# Editing a minibinder against the phosphatase KdsC

The target is bacterial 3-deoxy-D-manno-octulosonate 8-phosphate phosphatase, KdsC.

Target sequence: MAAIARALRSRAAKVRLLILDVDGVMTDGRLYYGSRGEALKVFHVHDGHGIKQLLSAGIDVAIVSGRRSAAVTRRARELGIKSVRQGVDDKLAVVTALAQRRRLNLAQCACLGDDSPDVAVMRAVGLAAAVADAHGDALAAAHFVTDRRGGQGAVRELCDVLLALRTDPARRR

Starting binder: MSEDYLKNGGWPSKRETLKEFKKQFPDADKEAEAEFSLSFWVFFRETKGRVSLEDFFKFFREYLKQ

In silico complex, binder last:
């Protein structure tokens, strides 16, 4: 058990890029439809603060989503998230490219997912997290599961863990 | 086995476990709390729920001493 706990701490400490899904992670997974399609998304302010804290600490954040939404584009801009990829079929290919552009390997990435489309990324990154209400496929692939649900502070919870354990030469003792 | 295996067999909720953690480790800093949060999920998955929450706290108390 001690070796597993040390390995988890080491995985978290290496993270330099957090990959976020939107629906079911930054939101509660509900889609709000009107007669013209999806009308809005509901985000949580605690998640926004956590993302800003990561960015300020030098841990980057990217959004990778299978859906397209102007609300996501606007929310990302407000938070200072520079890399937003929407309408993605192959999430792992996109995440790999995002890491490569930053000269990071996937061991330096974390992700927060909620469902089967996230599993390939979750198995490839250094730290895979799932929200509390994730589908069983995502739960099975996770190193860490948040106490908070998607859209209810799960992103903030992961941000707090990454901030607390981030690599610092003075903390290696 | 379904995704509910993590909630069955007497496994406590993560919320209840975190409350108990704060009682047993009142002086824990943010780093120790983060390590607890990371370790909790893997502990129950790797043991398939065969050990108690009390056994996890005994483990984690010794772990923090190192």
């Amino acid at each position: 058990m001690a070796a597993i706990a040390r390995a988890l701490r080491s995985r978290a400490a290496k993270v330099r890029l957090l990959i976020l899904d939107v629906d079911g992670v930054m939101t509660d997974g509900r889609l709000y439809y009107g007669s013209r399609g999806e009308a809005l998304k509901v985000f949580h302010v605690h998640d926004g603060h956590g993302i800003k804290q990561l960015l300020s600490a030098g841990i980057d954040v990217a959004i990778v989503s299978g859906r397209r939404s102007a609300a996501v584009t606007r929310r990302a801009r407000e938070l200072g998230i520079k890399s937003v990829r929407q309408g993605v079929d192959d999430k792992l290919a996109v995440v790999t490219a995002l890491a490569q552009r930053r000269r990071l390997n996937l061991a330096q990435c974390a992700c927060l997912g909620d469902d089967s489309p996230d599993v390939a990324v979750m198995r490839a990154v250094g730290l895979a997290a799932a929200v509390a209400d994730a589908h069983g496929d995502a739960l099975a692939a996770a190193h860490f599961v948040t106490d908070r649900r998607g859209g209810q502070g799960a992103v903030r919870e992961l941000c707090d863990v990454l901030l607390a354990l981030r690599t610092d030469p003075a903390r290696r003792r | 086995m379904s995704e509910d295996y993590l909630k069955n067999g007497g496994w406590p909720s993560k919320r209840e476990t975190l409350k108990e953690f704060k009682k047993q480790f009142p002086d824990a800093d943010k780093e120790a709390e983060a390590e607890f949060s990371l370790s909790f999920w893997v502990f129950f998955r790797e043991t398939k729920g065969r050990v108690s929450l009390e056994d996890f706290f005994k483990f984690f108390r010794e772990y923090l001493k190192q």

The structures and binding verdicts below all come from computation, with nothing measured.

## A34D

The first variant puts an aspartate at binder position 34, in helix 3, where the alanine rests against the target's V161 and L165. In the prediction, A34D seems to diminish affinity sharply.

The variant has no reliable docked position, so there are no new contacts to read. The likely trouble is that a carboxylate pressed against valine and leucine gives up its water and gets no polar partner in return. The starting design remains the baseline.

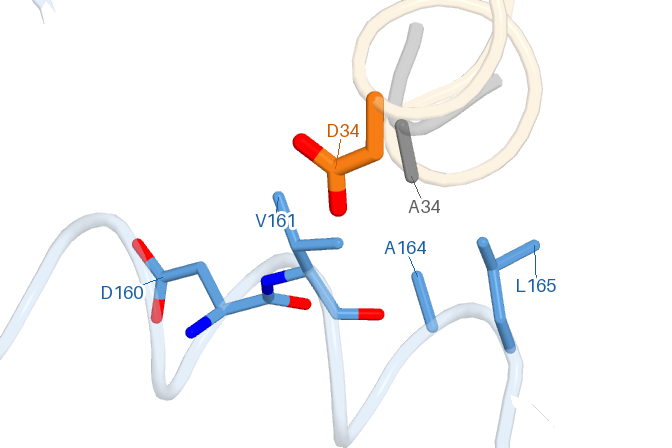
A34D laid onto the baseline's pose near target D160, V161, A164 and L165, with the old side chain in gray, the new one in orange and target residues in blue. Each close-up shows one of several predicted models, with close polar atoms joined by dashes; the text goes by what most predictions agree on, which may be fewer bonds.

## F44K

Binder F44 is also in helix 3, but has no consistent contact with the target. If it becomes lysine, the complex is predicted to form more readily.

K44 doesn't engage the target either, and the only contact change is that binder R45 loses a hydrogen bond to the backbone of target A140. That doesn't explain a gain. Lysine may simply suit this spot on the binder better than a greasy ring does. F44K goes into the baseline.

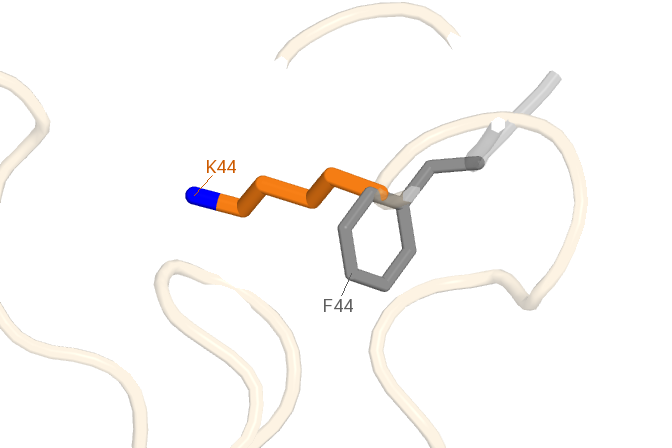
F44K, with no target residue near enough to draw.

## L38W

Binder L38 sits in helix 3 against the target's L8, F144 and V161, a hydrophobic cluster drawn from distant parts of the sequence. The binder with L38W is predicted to underperform the baseline by a wide margin.

No dependable pose emerges. Tryptophan is hydrophobic too, so shape is the more probable problem: a broad, rigid indole in a space that fits leucine could hold the whole helix off the target. L38 stays.

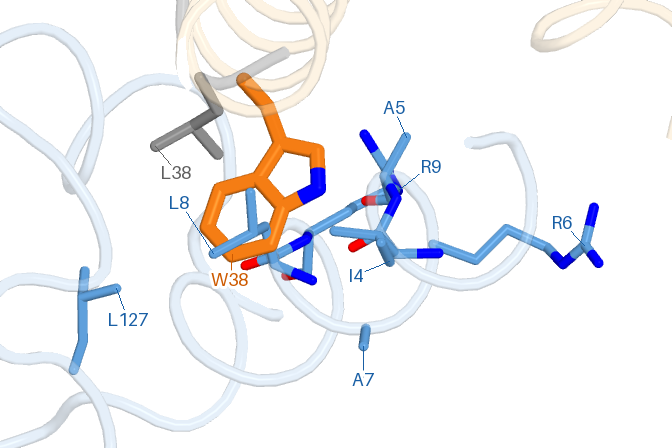
L38W laid onto the baseline's pose, with target I4, A5, R6, A7, L8, R9 and L127.

## A34I, W41Y and R45L

This variant edits three binder residues along helix 3. A34 touches target V161 and L165, W41 lies against target F144 and V145, and R45 hydrogen-bonds to the backbone of target A142. Together, the edits seem to diminish modelled affinity severely.

The prediction cannot place this binder with any certainty. Isoleucine might crowd a spot sized for alanine, tyrosine offers less ring surface than tryptophan, and leucine cannot make arginine's side-chain hydrogen bond. Any of these could matter, and the variant doesn't separate them. None is kept.

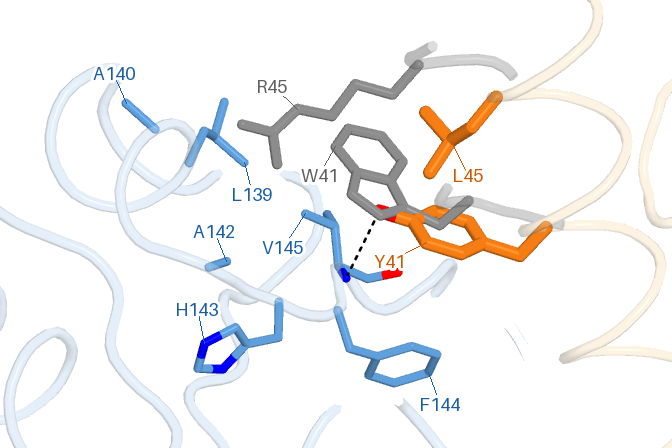
W41Y and R45L beside target L139, A140, A142, H143, F144 and V145.

## K14V, S39L and V42E

Binder K14, in helix 2, leans on target D147 and forms a salt bridge with target E157. In helix 3, S39 grazes target A5, while V42 nestles against target I4 and L8. With all three edits, the complex is expected to form less readily.

V14 has no salt bridge and only brushes D147. L39 now contacts A5 and L8, E42 still lies against I4 and L8, and binder Y63 loses target A2. Removing a charge pair and placing an acid among hydrocarbon side chains are both plausible costs, though neither is isolated here. The baseline is unchanged.

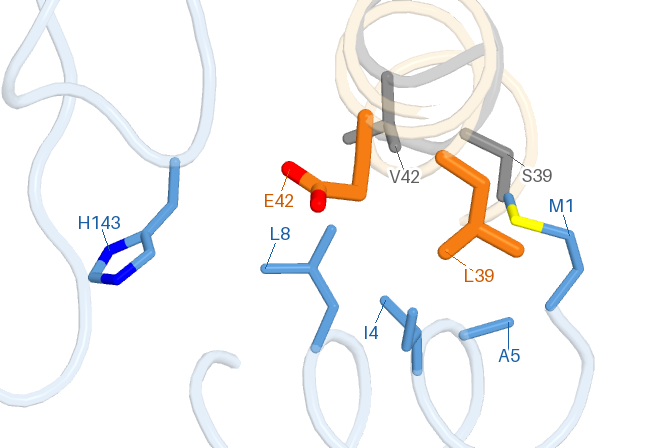
V42E and S39L with target M1, I4, A5, L8 and H143.

## E35F

Binder E35, in helix 3, runs alongside target R9 and forms a salt bridge with it. The binder with phenylalanine here underperforms the baseline in the prediction.

F35 keeps the contact with R9 and adds target A5, but the salt bridge is gone. Elsewhere, binder L38 picks up target L165, while binder Y63 loses target A2 and A5. I read this as R9 being better served by an opposite charge than by extra hydrophobic surface, although the loosening at Y63 may contribute. E35 is retained.

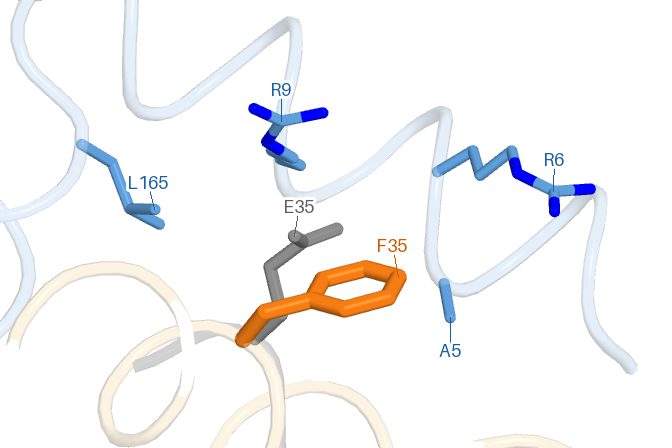
E35F with target A5, R6, R9 and L165.

## F59L

Binder F59 reaches from helix 4 to M1 and A2, at the very start of the target chain. F59L seems to diminish predicted affinity.

The leucine makes no lasting contact with the target. Binder V42 trades target L8 for A5, and binder E46 gains target I4, but these shifts apparently don't compensate. Leucine keeps the hydrophobic character, so what is missing is probably the reach and flat face of the phenyl ring. The baseline keeps F59.

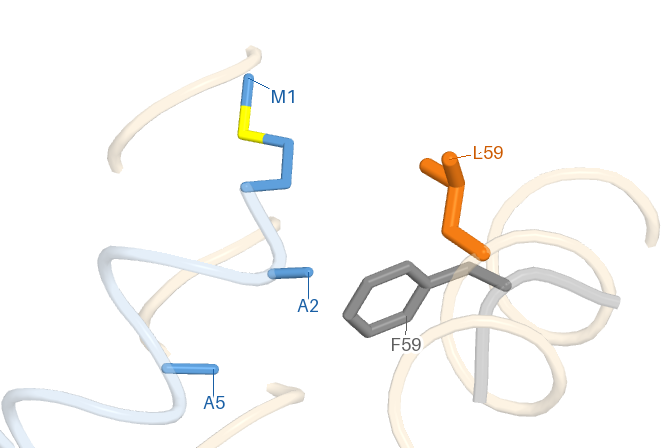
F59L with target M1, A2 and A5.

## L18R

Binder L18 lies in helix 2 and has no regular partner on the target. If it is replaced by arginine, the complex is predicted to form more readily.

R18 makes a salt bridge with target D147, and binder K14 now pairs with that aspartate as well. Binder V42 and E46 also gain contacts, with target A5 and I4 respectively. A long, positive side chain plausibly suits the acidic patch formed by D147 and E157, to which leucine offers no charge. L18R joins F44K in the baseline.

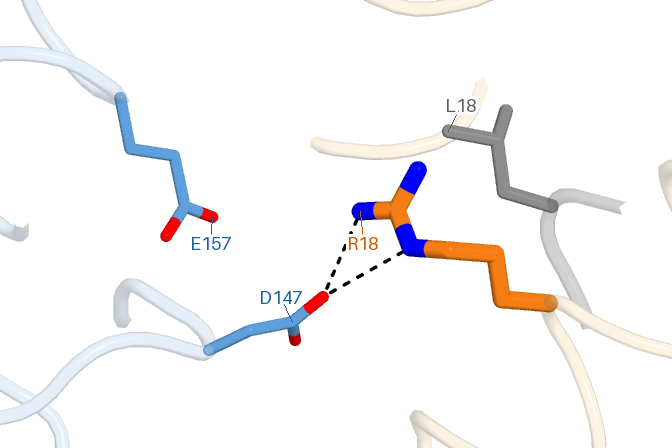
L18R with target D147 and E157.

## W41H

Binder W41 lays its indole against F144 and V145, in a loop of the target. The binder with the smaller, more polar histidine is expected to underperform the baseline.

H41 still touches both residues, and it also contacts target H143 and hydrogen-bonds to its backbone. Meanwhile, binder L38 loses target V161, and binder Y63 loses a backbone hydrogen bond to target R6. A longer list of partners at one position need not mean a better interface. The large nonpolar face of tryptophan probably seats the helix better than an imidazole can, and W41 is kept.

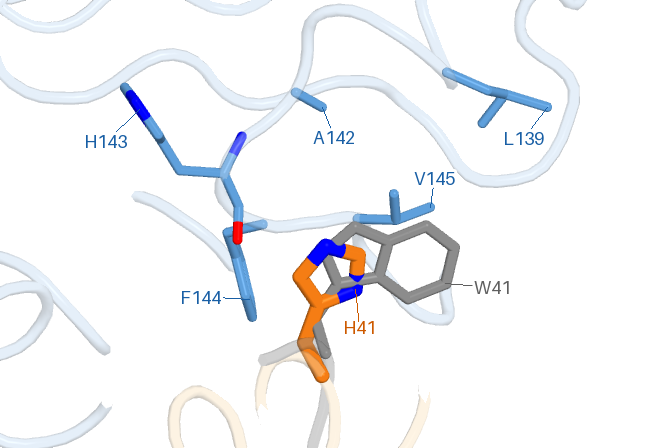
W41H with target L139, A142, H143, F144 and V145.

## S39D

This variant changes only binder S39, the helix 3 serine that makes glancing contact with target A5. The edit to aspartate seems to diminish computed affinity drastically.

The binder no longer settles into a trustworthy pose. Target R9 is in the neighborhood, but that is evidently not enough to make an acid welcome. One possibility is that the carboxylate would be partly shielded from water beside A5, another that it repels binder E35, one helical turn away. The edit is dropped.

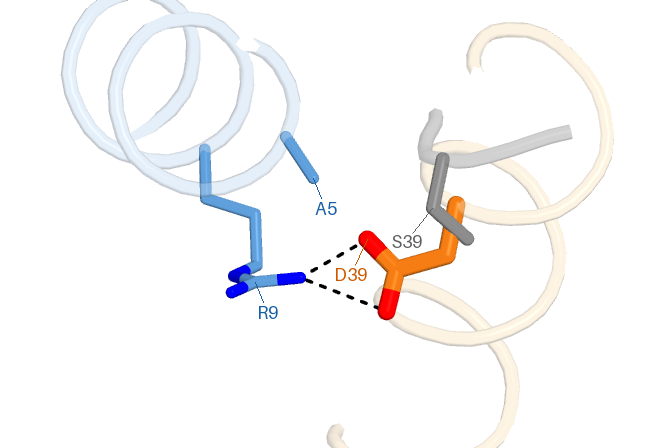
S39D with target A5 and R9.

## S39N

The same serine, lightly touching target A5, now becomes asparagine. With this edit, the complex is predicted to form more readily.

N39 also just skims A5. The salt bridges from binder K14 and R18 to target D147 disappear, as does the contact between binder E46 and target I4, so the contacts don't account for the gain. Still, asparagine and aspartate are almost the same size, which suggests that charge is what hurts in S39D. It also appears that the D147 salt bridges are dispensable. S39N enters the baseline.

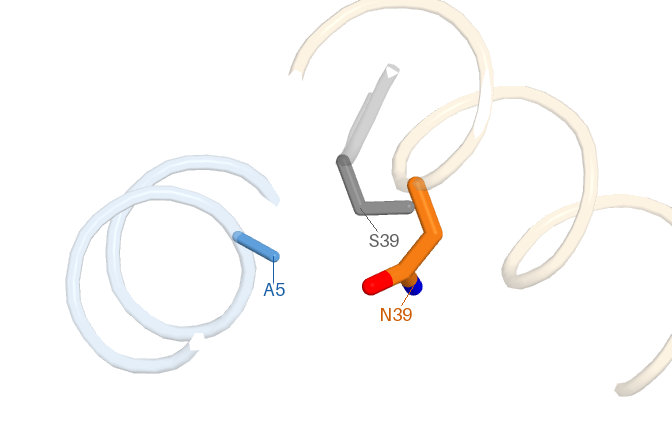
S39N with target A5.

## F21L, K22Y and A32L

Binder F21 and K22 are in helix 2 and A32 is in helix 3, and none has a persistent contact with the target. The binder carrying all three edits is predicted to outbind the baseline.

The new side chains stay clear of the target too, so direct contacts offer no explanation. The edits might improve how the binder's own helices fit together and present the binding face, but that is a guess, and no single edit can claim the credit. All three are carried forward.

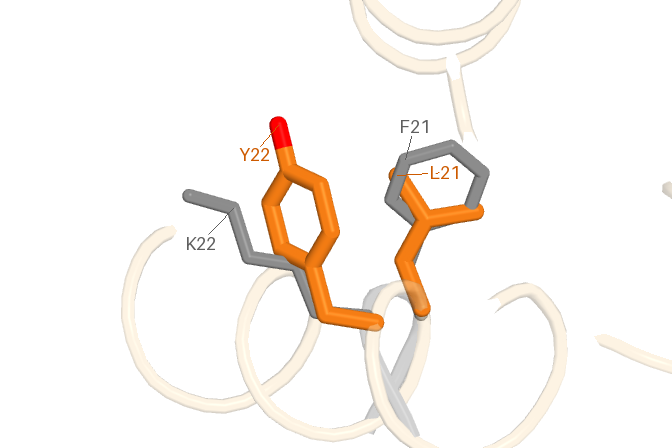
F21L and K22Y, with no target residue within drawing range.

## V42A

In the current baseline, binder V42 is tucked against target M1, I4 and A5. Trimming it to alanine seems to diminish predicted affinity greatly.

A42 still contacts I4 and A5 but no longer reaches M1. Losing valine's branches probably leaves a gap in the hydrophobic packing against the start of the target chain. The edit is chemically mild, so the size of the drop suggests that this spot needs to be filled closely. V42 stays.

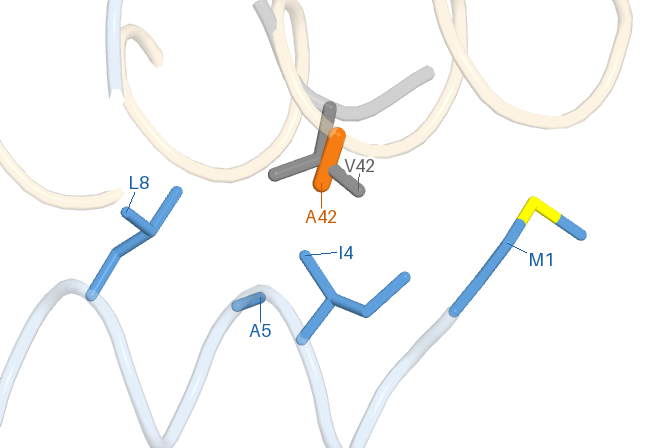
V42A with target M1, I4, A5 and L8.

## Q66E

Q66, the binder's last residue, sits in a loop and rests on target R6. If it becomes glutamate, the complex is expected to form about as readily as before.

E66 keeps that contact and adds a salt bridge with R6. At a chain end, which is probably mobile and well hydrated, a charge pair may gain little over what water already provides. With no clear advantage, the edit is not adopted.

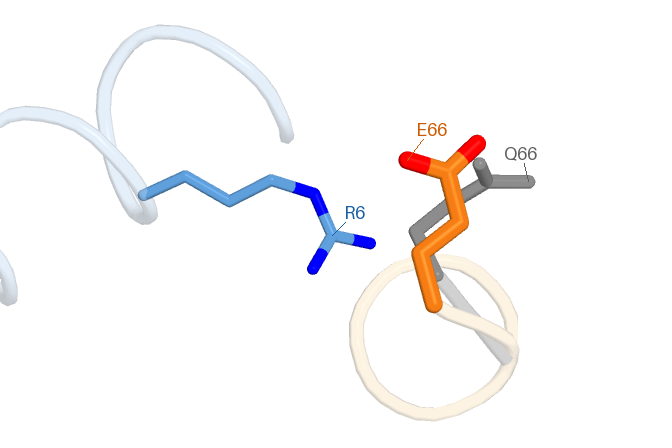
Q66E with target R6.

## N39Y, W41Y and V42Y

Here three helix 3 residues become tyrosine. Binder N39 brushes target A5, and V42 contacts target M1, I4 and A5. W41 covers target F144 and V145 and, in this baseline, hydrogen-bonds to the backbone of H143. The resulting binder is predicted to fall far short of the baseline.

Y39 presses on A5, Y41 touches H143, F144 and V145 without the hydrogen bond, and Y42 adds target L8 to valine's partners. Binder S37 gains target F144 and binder Y63 gains target A2, but binder F59 loses both M1 and A2. The added bulk at 39 and 42 may shift the binder enough to lift F59 away, though the edit at 41 could matter as well. All three are discarded.

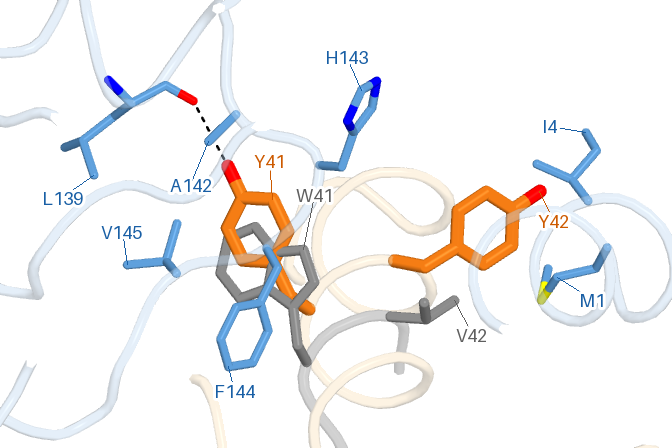
W41Y and V42Y with target M1, I4, L139, A142, H143, F144 and V145.

## S37W

Binder S37, in helix 3, sits just within reach of target F144 and V161. S37W seems to diminish affinity heavily in the model.

Despite its size, W37 finds no stable contact with the target. Binder A34 loses target V161, and binder W41 loses its hydrogen bond to target H143, though it now lies against that residue. Binder T47 and Y63 gain target M1 and A2, respectively. The pattern suggests that the indole has no room to settle in and nudges the binder out of position. S37 remains.

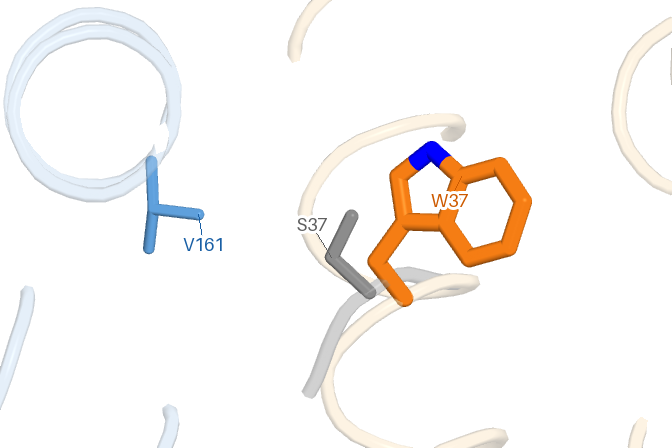
S37W with target V161.

## The resulting design

The best design overall carries L18R, F21L, K22Y, A32L, S39N and F44K. It is predicted to bind far better than the starting binder, and its interface is modelled with confidence.

Final sequence: MSEDYLKNGGWPSKRETRKELYKQFPDADKELEAEFSLNFWVFKRETKGRVSLEDFFKFFREYLKQ

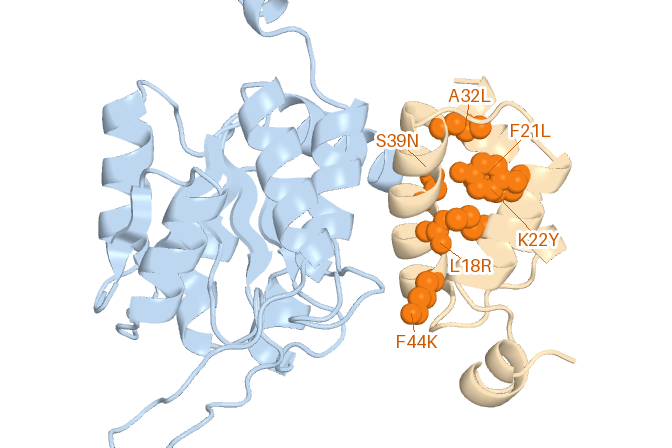
The whole final complex, with the target in pale blue, the binder in pale orange and side chains that differ from the start as orange spheres.

## What KdsC wants from a binder

The predictions favor a closely fitted hydrophobic stripe along binder helix 3. That means a small alanine at 34 against target V161 and L165, and leucine at 38 against target L8, R9, F144 and V161. It also means tryptophan at 41 on the target's H143 to V145 loop, and valine at 42 against target M1, I4 and A5. From helix 4, the ring of F59 covers target M1 and A2, while Y63 lies on target A5 and R6.

Around that core, the predictions favor an acid at binder 35 for target R9, which binder E31 also pairs with. They favor positive charge on helix 2, where K14 pairs with target E157 and arginine is preferred to leucine at 18, although its own salt bridge does not persist. Neutral asparagine does best among the variants at 39, and an acid at 66 adds no clear benefit.

The things to avoid, by these predictions, are aspartate at binder 34 or 39, tryptophan at 37 or 38, and the smaller substitutes tried at 41, 42 and 59. The predicted gains all come from positions with little or no direct contact in the final complex, so the favored approach is to preserve the core and vary the residues around and behind it.